# Side-chain substitutions in a minibinder against a bacterial globin

The target is a globin domain-containing protein from Pseudomonadota: MGNATEQHAELFNDSYERCIDNPNPPGFLQRFYKVFLSSSEEVAEKFKNTDFEKQTRVLKASLYYLMLSCNGSPEAMAHLRRIACLHSRKQLDIRPELYDLWLASLLQAAREYDPRFDQQTETAWRQVLSHGIDFMKSRY

The starting design is an 80-residue minibinder: MSRYKFRISESDLRDIAEYAIENFDDANEAINFIEVLFRNAEVVLDDDDDVDEDENEEKVREALERFIAFIEEKFEERNQ

Predicted complex (target, then binder):
């Protein structure tokens, strides 16, 4: 069994904090949005009227509660479900491949903003985020 | 008893508190949302060199109290 999920959440958390703390303009999350919106015309169209300040708060809440849920917190999973419910139904009729673009874009920004990004770190990001993406796909 | 240390900046914690204010119906629900972060991991705030667990616990408790008060204030403003 091993505690790969717990180790991945810790590696992910550390890497995410390095990305957020990196002062390099335009900033980690703004770089992520630029990459994501550029990845597909469908993505750009779906997000053209998005309030990115609010979307950033949704993203941060999702990521932190996802980290907690990977460590076996039923309360965190319940809140992650609430976040997904509130924000996916009204804004997006999202096809599964758009979540793949989302993941790839977030990883690209993380590679650029985490000075210690390596293969172990990428595996951690993928494991934590795939858990959340699988949950989001199941809601569609 | 979790060994997982959950690192979060005060800036990100504020963003999560603001999320709760924007997306919950009352202050108690919003407060519970943010309290889940603190009771499901050992939270580490804002410390480059802080390895003292007692000092971190005090910082965390004080931050939680501040953000609870912030949430209550924002809900009171909404009701006016």
């Amino acid at each position: 069994m091993g505690n790969a999920t717990e180790q991945h959440a810790e590696l992910f958390n550390d890497s995410y904090e390095r990305c957020i703390d990196n002062p390099n303009p335009p900033g980690f999350l703004q770089r992520f949005y630029k990459v994501f919106l550029s990845s597909s015309e469908e993505v750009a169209e779906k997000f053209k009227n998005t309030d990115f300040e609010k979307q950033t708060r949704v993203l941060k809440a999702s990521l932190y509660y996802l980290m907690l849920s990977c460590n076996g917190s039923p309360e965190a999973m319940a809140h992650l479900r609430r976040i997904a419910c509130l924000h996916s139904r009204k804004q997006l009729d999202i096809r599964p491949e758009l979540y793949d673009l989302w993941l790839a874009s977030l990883l690209q920004a993380a590679r650029e903003y985490d000075p210690r990004f390596d293969q172990q770190t990428e595996t951690a990001w993928r494991q934590v985020l795939s858990h959340g993406i699988d949950f989001m796909k199941s809601r569609y | 008893m979790s060994r997982y240390k959950f690192r979060i900046s005060e800036s990100d914690l504020r963003d999560i508190a603001e999320y709760a204010i924007e997306n919950f119906d009352d202050a108690n629900e919003a407060i519970n949302f943010i309290e889940v972060l603190f009771r499901n991991a050992e939270v580490v705030l804002d410390d480059d060199d802080d390895v003292d667990e007692d000092e971190n616990e005090e910082k965390v408790r004080e931050a939680l109290e501040r953000f609870i008060a912030f949430i209550e204030e924002k809900f009171e403003e909404r009701n006016q």

The site is mostly helical. A binder strand runs past target N13, Y64 and M67, its first helix faces R57, K60 and A61, and its second covers Y65, E75 and H79. All structures and binding effects here are computed, not measured, and may be mistaken.

Each variant is built on the best design so far, called the baseline. Substituted residues belong to the binder, and their contact partners to the target.

## D12S, E18Q, F33H

D12 hydrogen-bonds to target Y16 and Y64 and pairs with K60, E18 pairs with R57, and F33 lies against Y65, H79 and I83. Is this variant worse at binding than the baseline?

Result: No, they are predicted to be comparable. Both salt bridges disappear, suggesting neither is essential, while H33 trades I83 for an extra hydrogen bond to Y65.

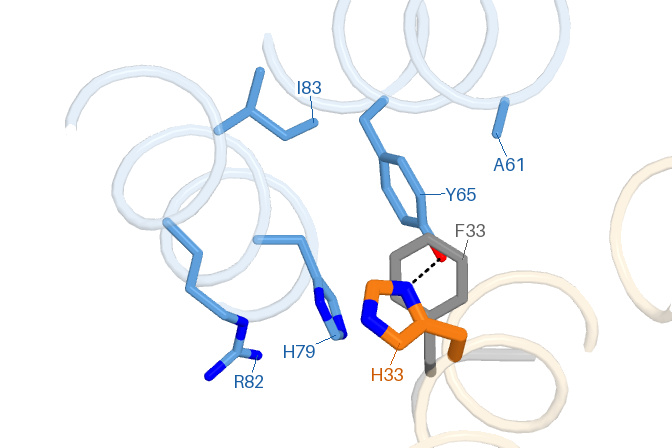
F33H near target Y65, H79 and I83, with the old side chain gray, the new one orange and target residues blue. Only one of the repeated predictions is pictured each time, with dashes for its possible hydrogen bonds; a bond that most other predictions lack is treated as absent in the text.

## D12P, L37F

D12 bonds to target Y16, K60 and Y64, and L37 rests on Y65. What are these substitutions likely to do to binding?

Result: Likely nothing. P12 keeps only Y64, while the larger F37 reaches Y64, Y65 and L68, perhaps offsetting the lost polar bonds.

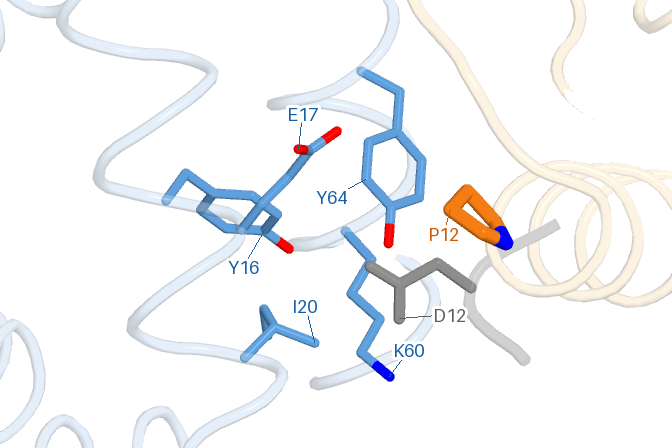
D12P near target Y16, K60 and Y64.

## D12S, N40H, A41N

Besides D12, this variant replaces N40, which hydrogen-bonds to target S73 and E75, and A41, which grazes L68. Does it stick better?

Result: No, predicted binding is worse. H40 loses both hydrogen bonds, and N41 makes no lasting contact. Since D12S was tolerated earlier, suspicion falls on the other two.

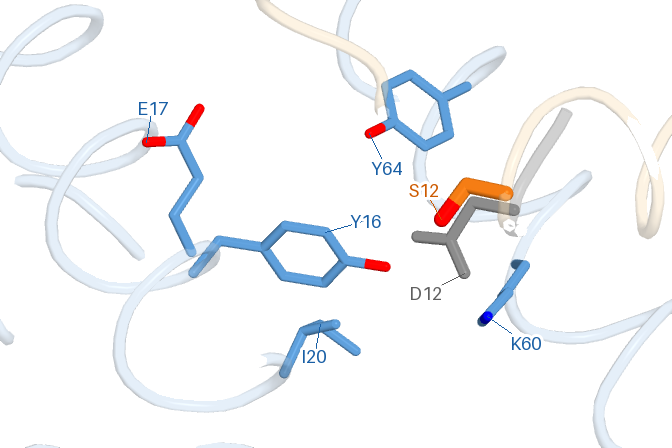
D12S near target Y16, K60 and Y64.

## R3K, D12Q, D52S

Loop residues R3 and D52 have no stable partners, while D12 pairs with target K60 but sits near the like-charged E17. Do these substitutions help or harm?

Result: They are predicted to help, and all enter the baseline. Only Q12 makes steady contact, against K60 and Y64. It may relieve repulsion while retaining reach that serine and proline lack, though its contribution is not isolated.

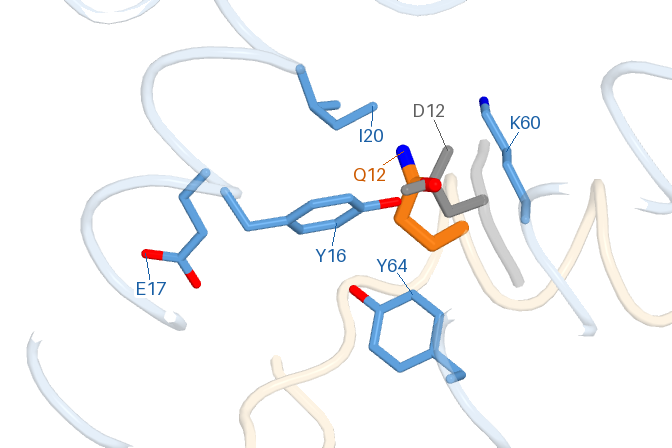
D12Q near target E17, K60 and Y64.

## E18I

In this baseline, first-helix E18 leans on target R57. True or false: E18I would cost some binding.

Result: False; predicted binding improves, and I18 is carried forward. It touches the same arginine, so the contacts leave the gain unexplained, although isoleucine may suit that side chain's hydrocarbon stem.

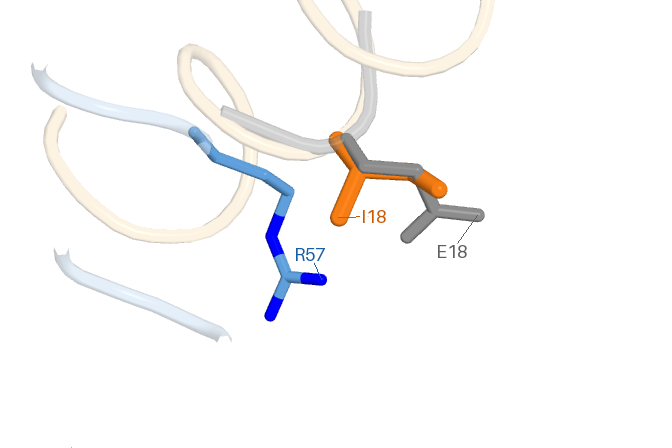
E18I beside target R57.

## S2R, D15Q

S2 brushes target E6, and D15 forms a salt bridge with K60. Do these substitutions weaken the interaction?

Result: No, the modelled interaction is essentially unaffected. R2 finds no partner, and Q15 lies against R57 and K60, possibly making up for the lost charge pair.

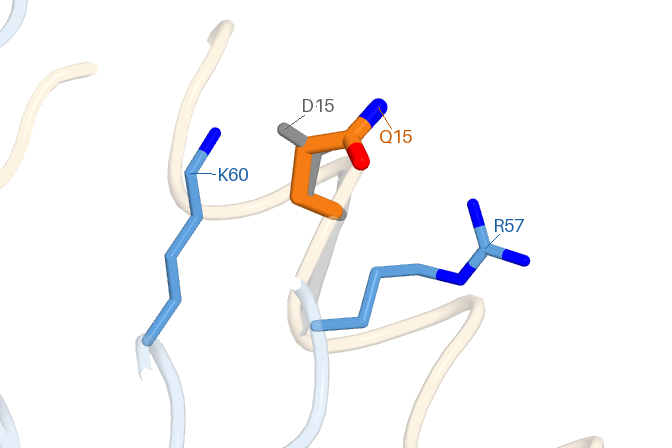
D15Q near target R57 and K60.

## I16T

I16 nestles among target K60, A61 and Y64. Does this variant bind worse than the baseline?

Result: Yes, it is predicted to bind worse. T16 only grazes A61, and binder Q12 loses a hydrogen bond to K60. Threonine is probably too small and polar to cover this patch.

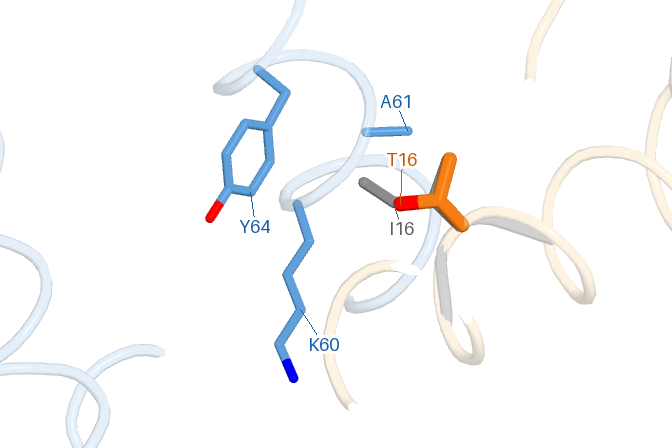
I16T near target K60, A61 and Y64.

## R7D, R39K

R7, on the strand, forms salt bridges with target D14 and E17, and R39 forms one with E75. What is the likely effect on binding?

Result: It likely diminishes greatly. K39 keeps its bridge, but D7 loses both and puts negative charge beside E17, making charge reversal the probable cause.

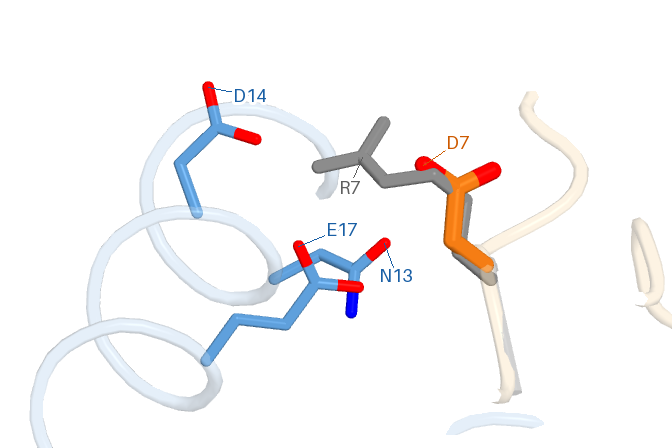
R7D near target N13, D14 and E17.

## R7W, F24A

R7 pairs with target D14 and E17, while loop residue F24 covers R82 and L86. Do these substitutions make the binder stick better?

Result: No, predicted binding is far worse. W7 keeps a backbone hydrogen bond to N13 but cannot form salt bridges, and A24 scarcely reaches R82. Either loss could be responsible.

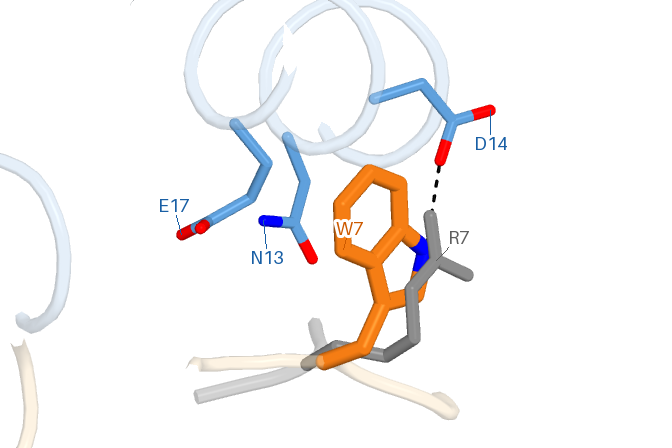
R7W near target N13, D14 and E17.

## K3L

K3, near the binder's N-terminus, now touches target N71. Does leucine help or harm?

Result: Neither, by prediction. L3 has no persistent contact, so this peripheral position appears to contribute little.

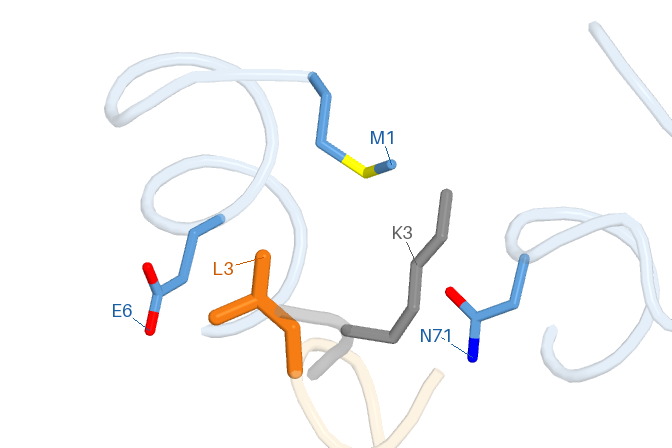
K3L near target E6 and N71.

## F6V

F6, on the strand, sits among target A9, F12, N13, M67, C70 and V128. True or false: F6V would cost binding.

Result: False; predicted binding is retained. V6 touches M67 and L68, so a smaller hydrophobic group seems sufficient.

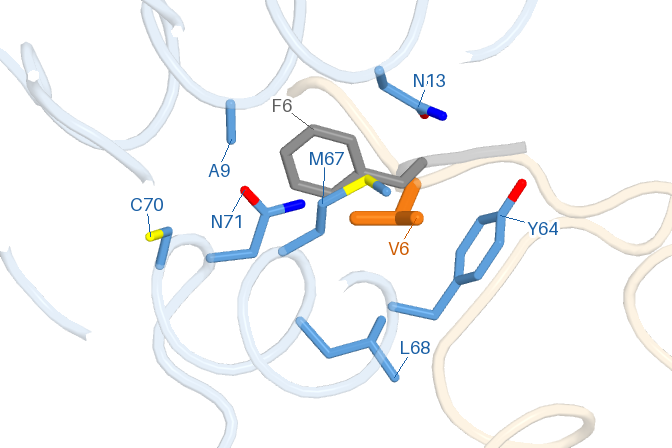
F6V near target A9, M67, L68 and C70.

## I8L

Strand residue I8 rests on target Y64. Does leucine weaken the interaction?

Result: Yes, the computed interaction weakens. L8 still meets Y64, but binder Q12 loses K60 and binder F33 loses A61. Isoleucine's branching near the backbone may better support the strand and surrounding packing.

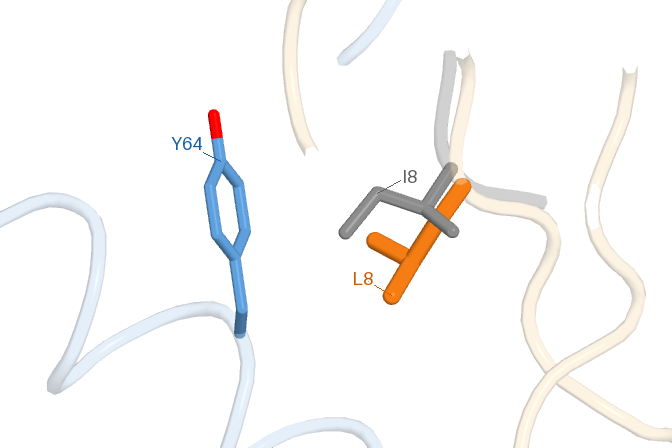
I8L beside target Y64.

## Q12F, V36K

Q12 touches target I20 and Y64 and hydrogen-bonds to K60, while V36 lies against Y65, E75 and H79. Is this variant worse than the baseline?

Result: Yes, far worse in the prediction, and the binder shifts position. The new phenylalanine meets target Y16, K60 and Y64, while K36 keeps only E75. Added bulk or lost packing could explain it.

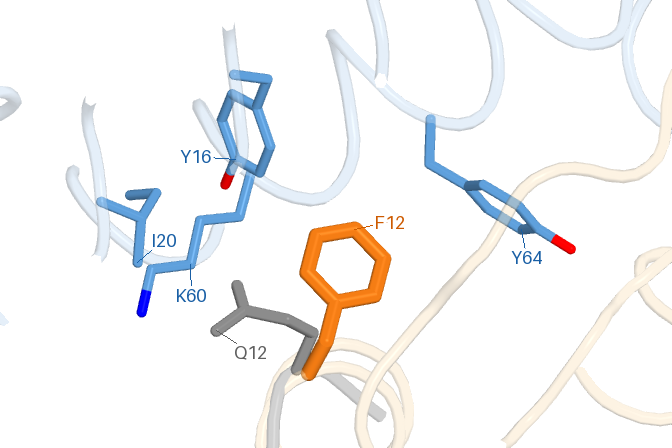
Q12F near target Y16, I20, K60 and Y64.

## F6K, E22R, N40D

F6 occupies the patch around target M67, E22 pairs with R57, and N40 hydrogen-bonds to E75. What are these substitutions likely to do?

Result: Likely diminish binding severely, and no reliable bound arrangement emerges. Each is chemically suspect: lysine in a hydrophobic patch, arginine facing R57, and aspartate facing E75. Their effects cannot be separated.

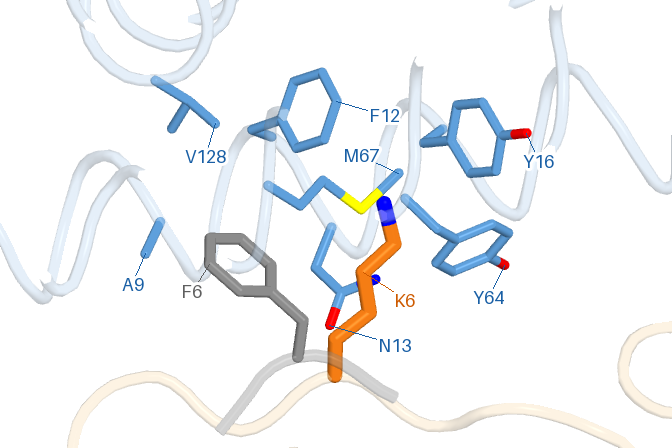
F6K near target F12, M67 and V128, with the variant overlaid on the earlier design's pose.

## V36K

V36, in the second helix, contacts target Y65, E75 and H79. Does lysine alone make the binder stick better?

Result: No, predicted binding is far worse. K36 loses Y65 and H79 and forms no salt bridge with E75, suggesting that this spot needs compact, nonpolar packing. This substitution could account for the earlier drop with Q12F.

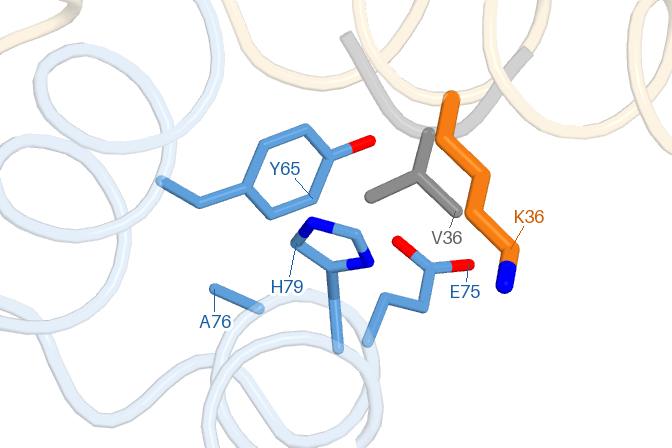
V36K near target Y65, E75 and H79.

## I16Y, E29K, F33S

I16 touches target K60, A61 and Y64, E29 pairs with R82, and F33 covers A61, Y65, H79 and I83. Do these substitutions help or harm?

Result: Neither, as modelled. K29 loses the bridge, and S33 keeps only a backbone hydrogen bond to Y65. The binder's new Y16 packs against A61 and Y65 and hydrogen-bonds to the latter, perhaps replacing the missing ring.

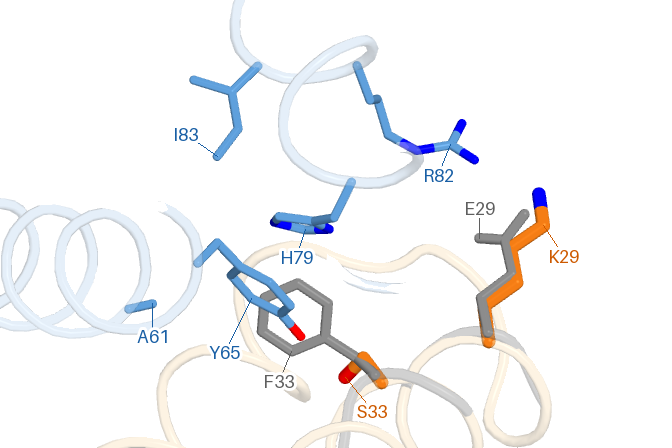
F33S and E29K near target Y65, H79, R82 and I83.

## Y4F

Loop residue Y4 lies over target A9, E10 and N13, hydrogen-bonding to N13. True or false: Y4F would cost binding.

Result: False; binding is expected to hold. F4 keeps the packing and adds E6, so the hydroxyl appears dispensable.

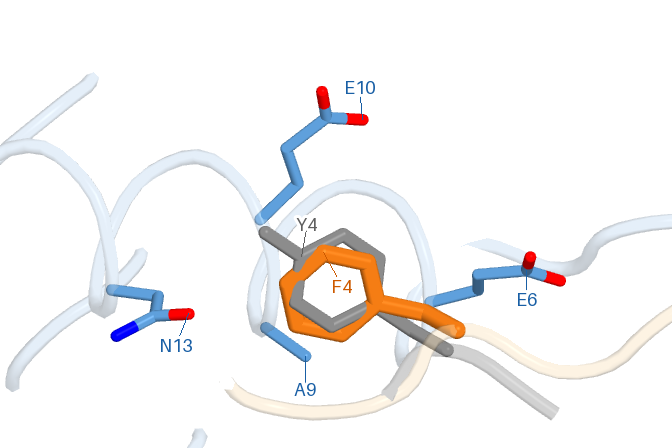
Y4F near target E6, A9, E10 and N13.

## K5L, S9L

K5, just before the strand, grazes target N13, and S9, within it, has no steady partner. Do two leucines weaken the interaction?

Result: No, the predicted interaction tightens, and both are kept. L5 contacts E6 and A9, L9 contacts E17 and I20, and they make backbone hydrogen bonds with N13 and Y64, respectively. Binder Y4 loses contacts, but the strand probably sits more firmly. Neither leucine is tested alone.

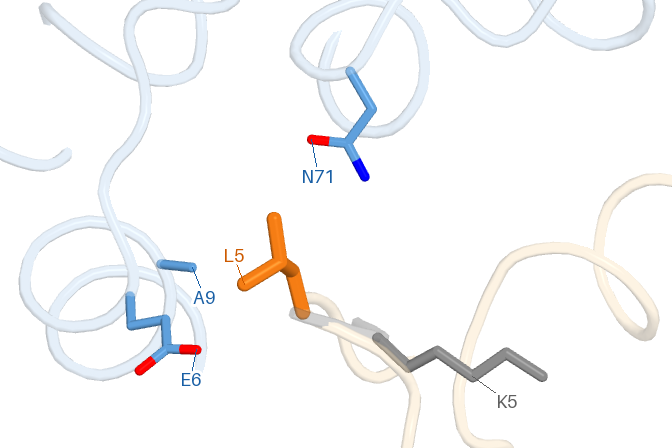
K5L near target E6, A9 and N71.

## The final design

The best design carries R3K, K5L, S9L, D12Q, E18I and D52S: MSKYLFRILESQLRDIAIYAIENFDDANEAINFIEVLFRNAEVVLDDDDDVSEDENEEKVREALERFIAFIEEKFEERNQ

It is predicted to bind far better than the starting design, with a confidently modelled interface.

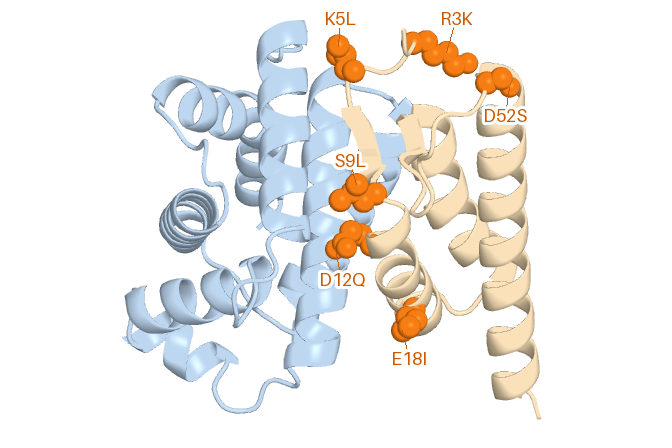
The final complex, with the target pale blue, the binder pale orange and side chains that differ from the start as orange spheres.

## What does this target want from a binder?

Along the binder's strand, the predictions favor arginine at 7, facing target E10, D14 and E17, with nonpolar neighbors: leucines at 5 and 9, phenylalanine or valine at 6, and isoleucine rather than leucine at 8.

In the first helix, they favor glutamine at 12, isoleucine at 18 and a substantial hydrophobic side chain at 16, over target A61. In the second, they favor compact valine at 36, against target Y65 and H79. Binder F24 and N40 seem worth keeping, though they are only changed in combination. Positions 3, 4, 15 and 33 show some tolerance.

The clearest things to avoid are lysine at 36 and threonine at 16. Grouped substitutions also caution against charge in the hydrophobic patch at 6, acids at 7 or 40, and a positive charge at 22, opposite target R57.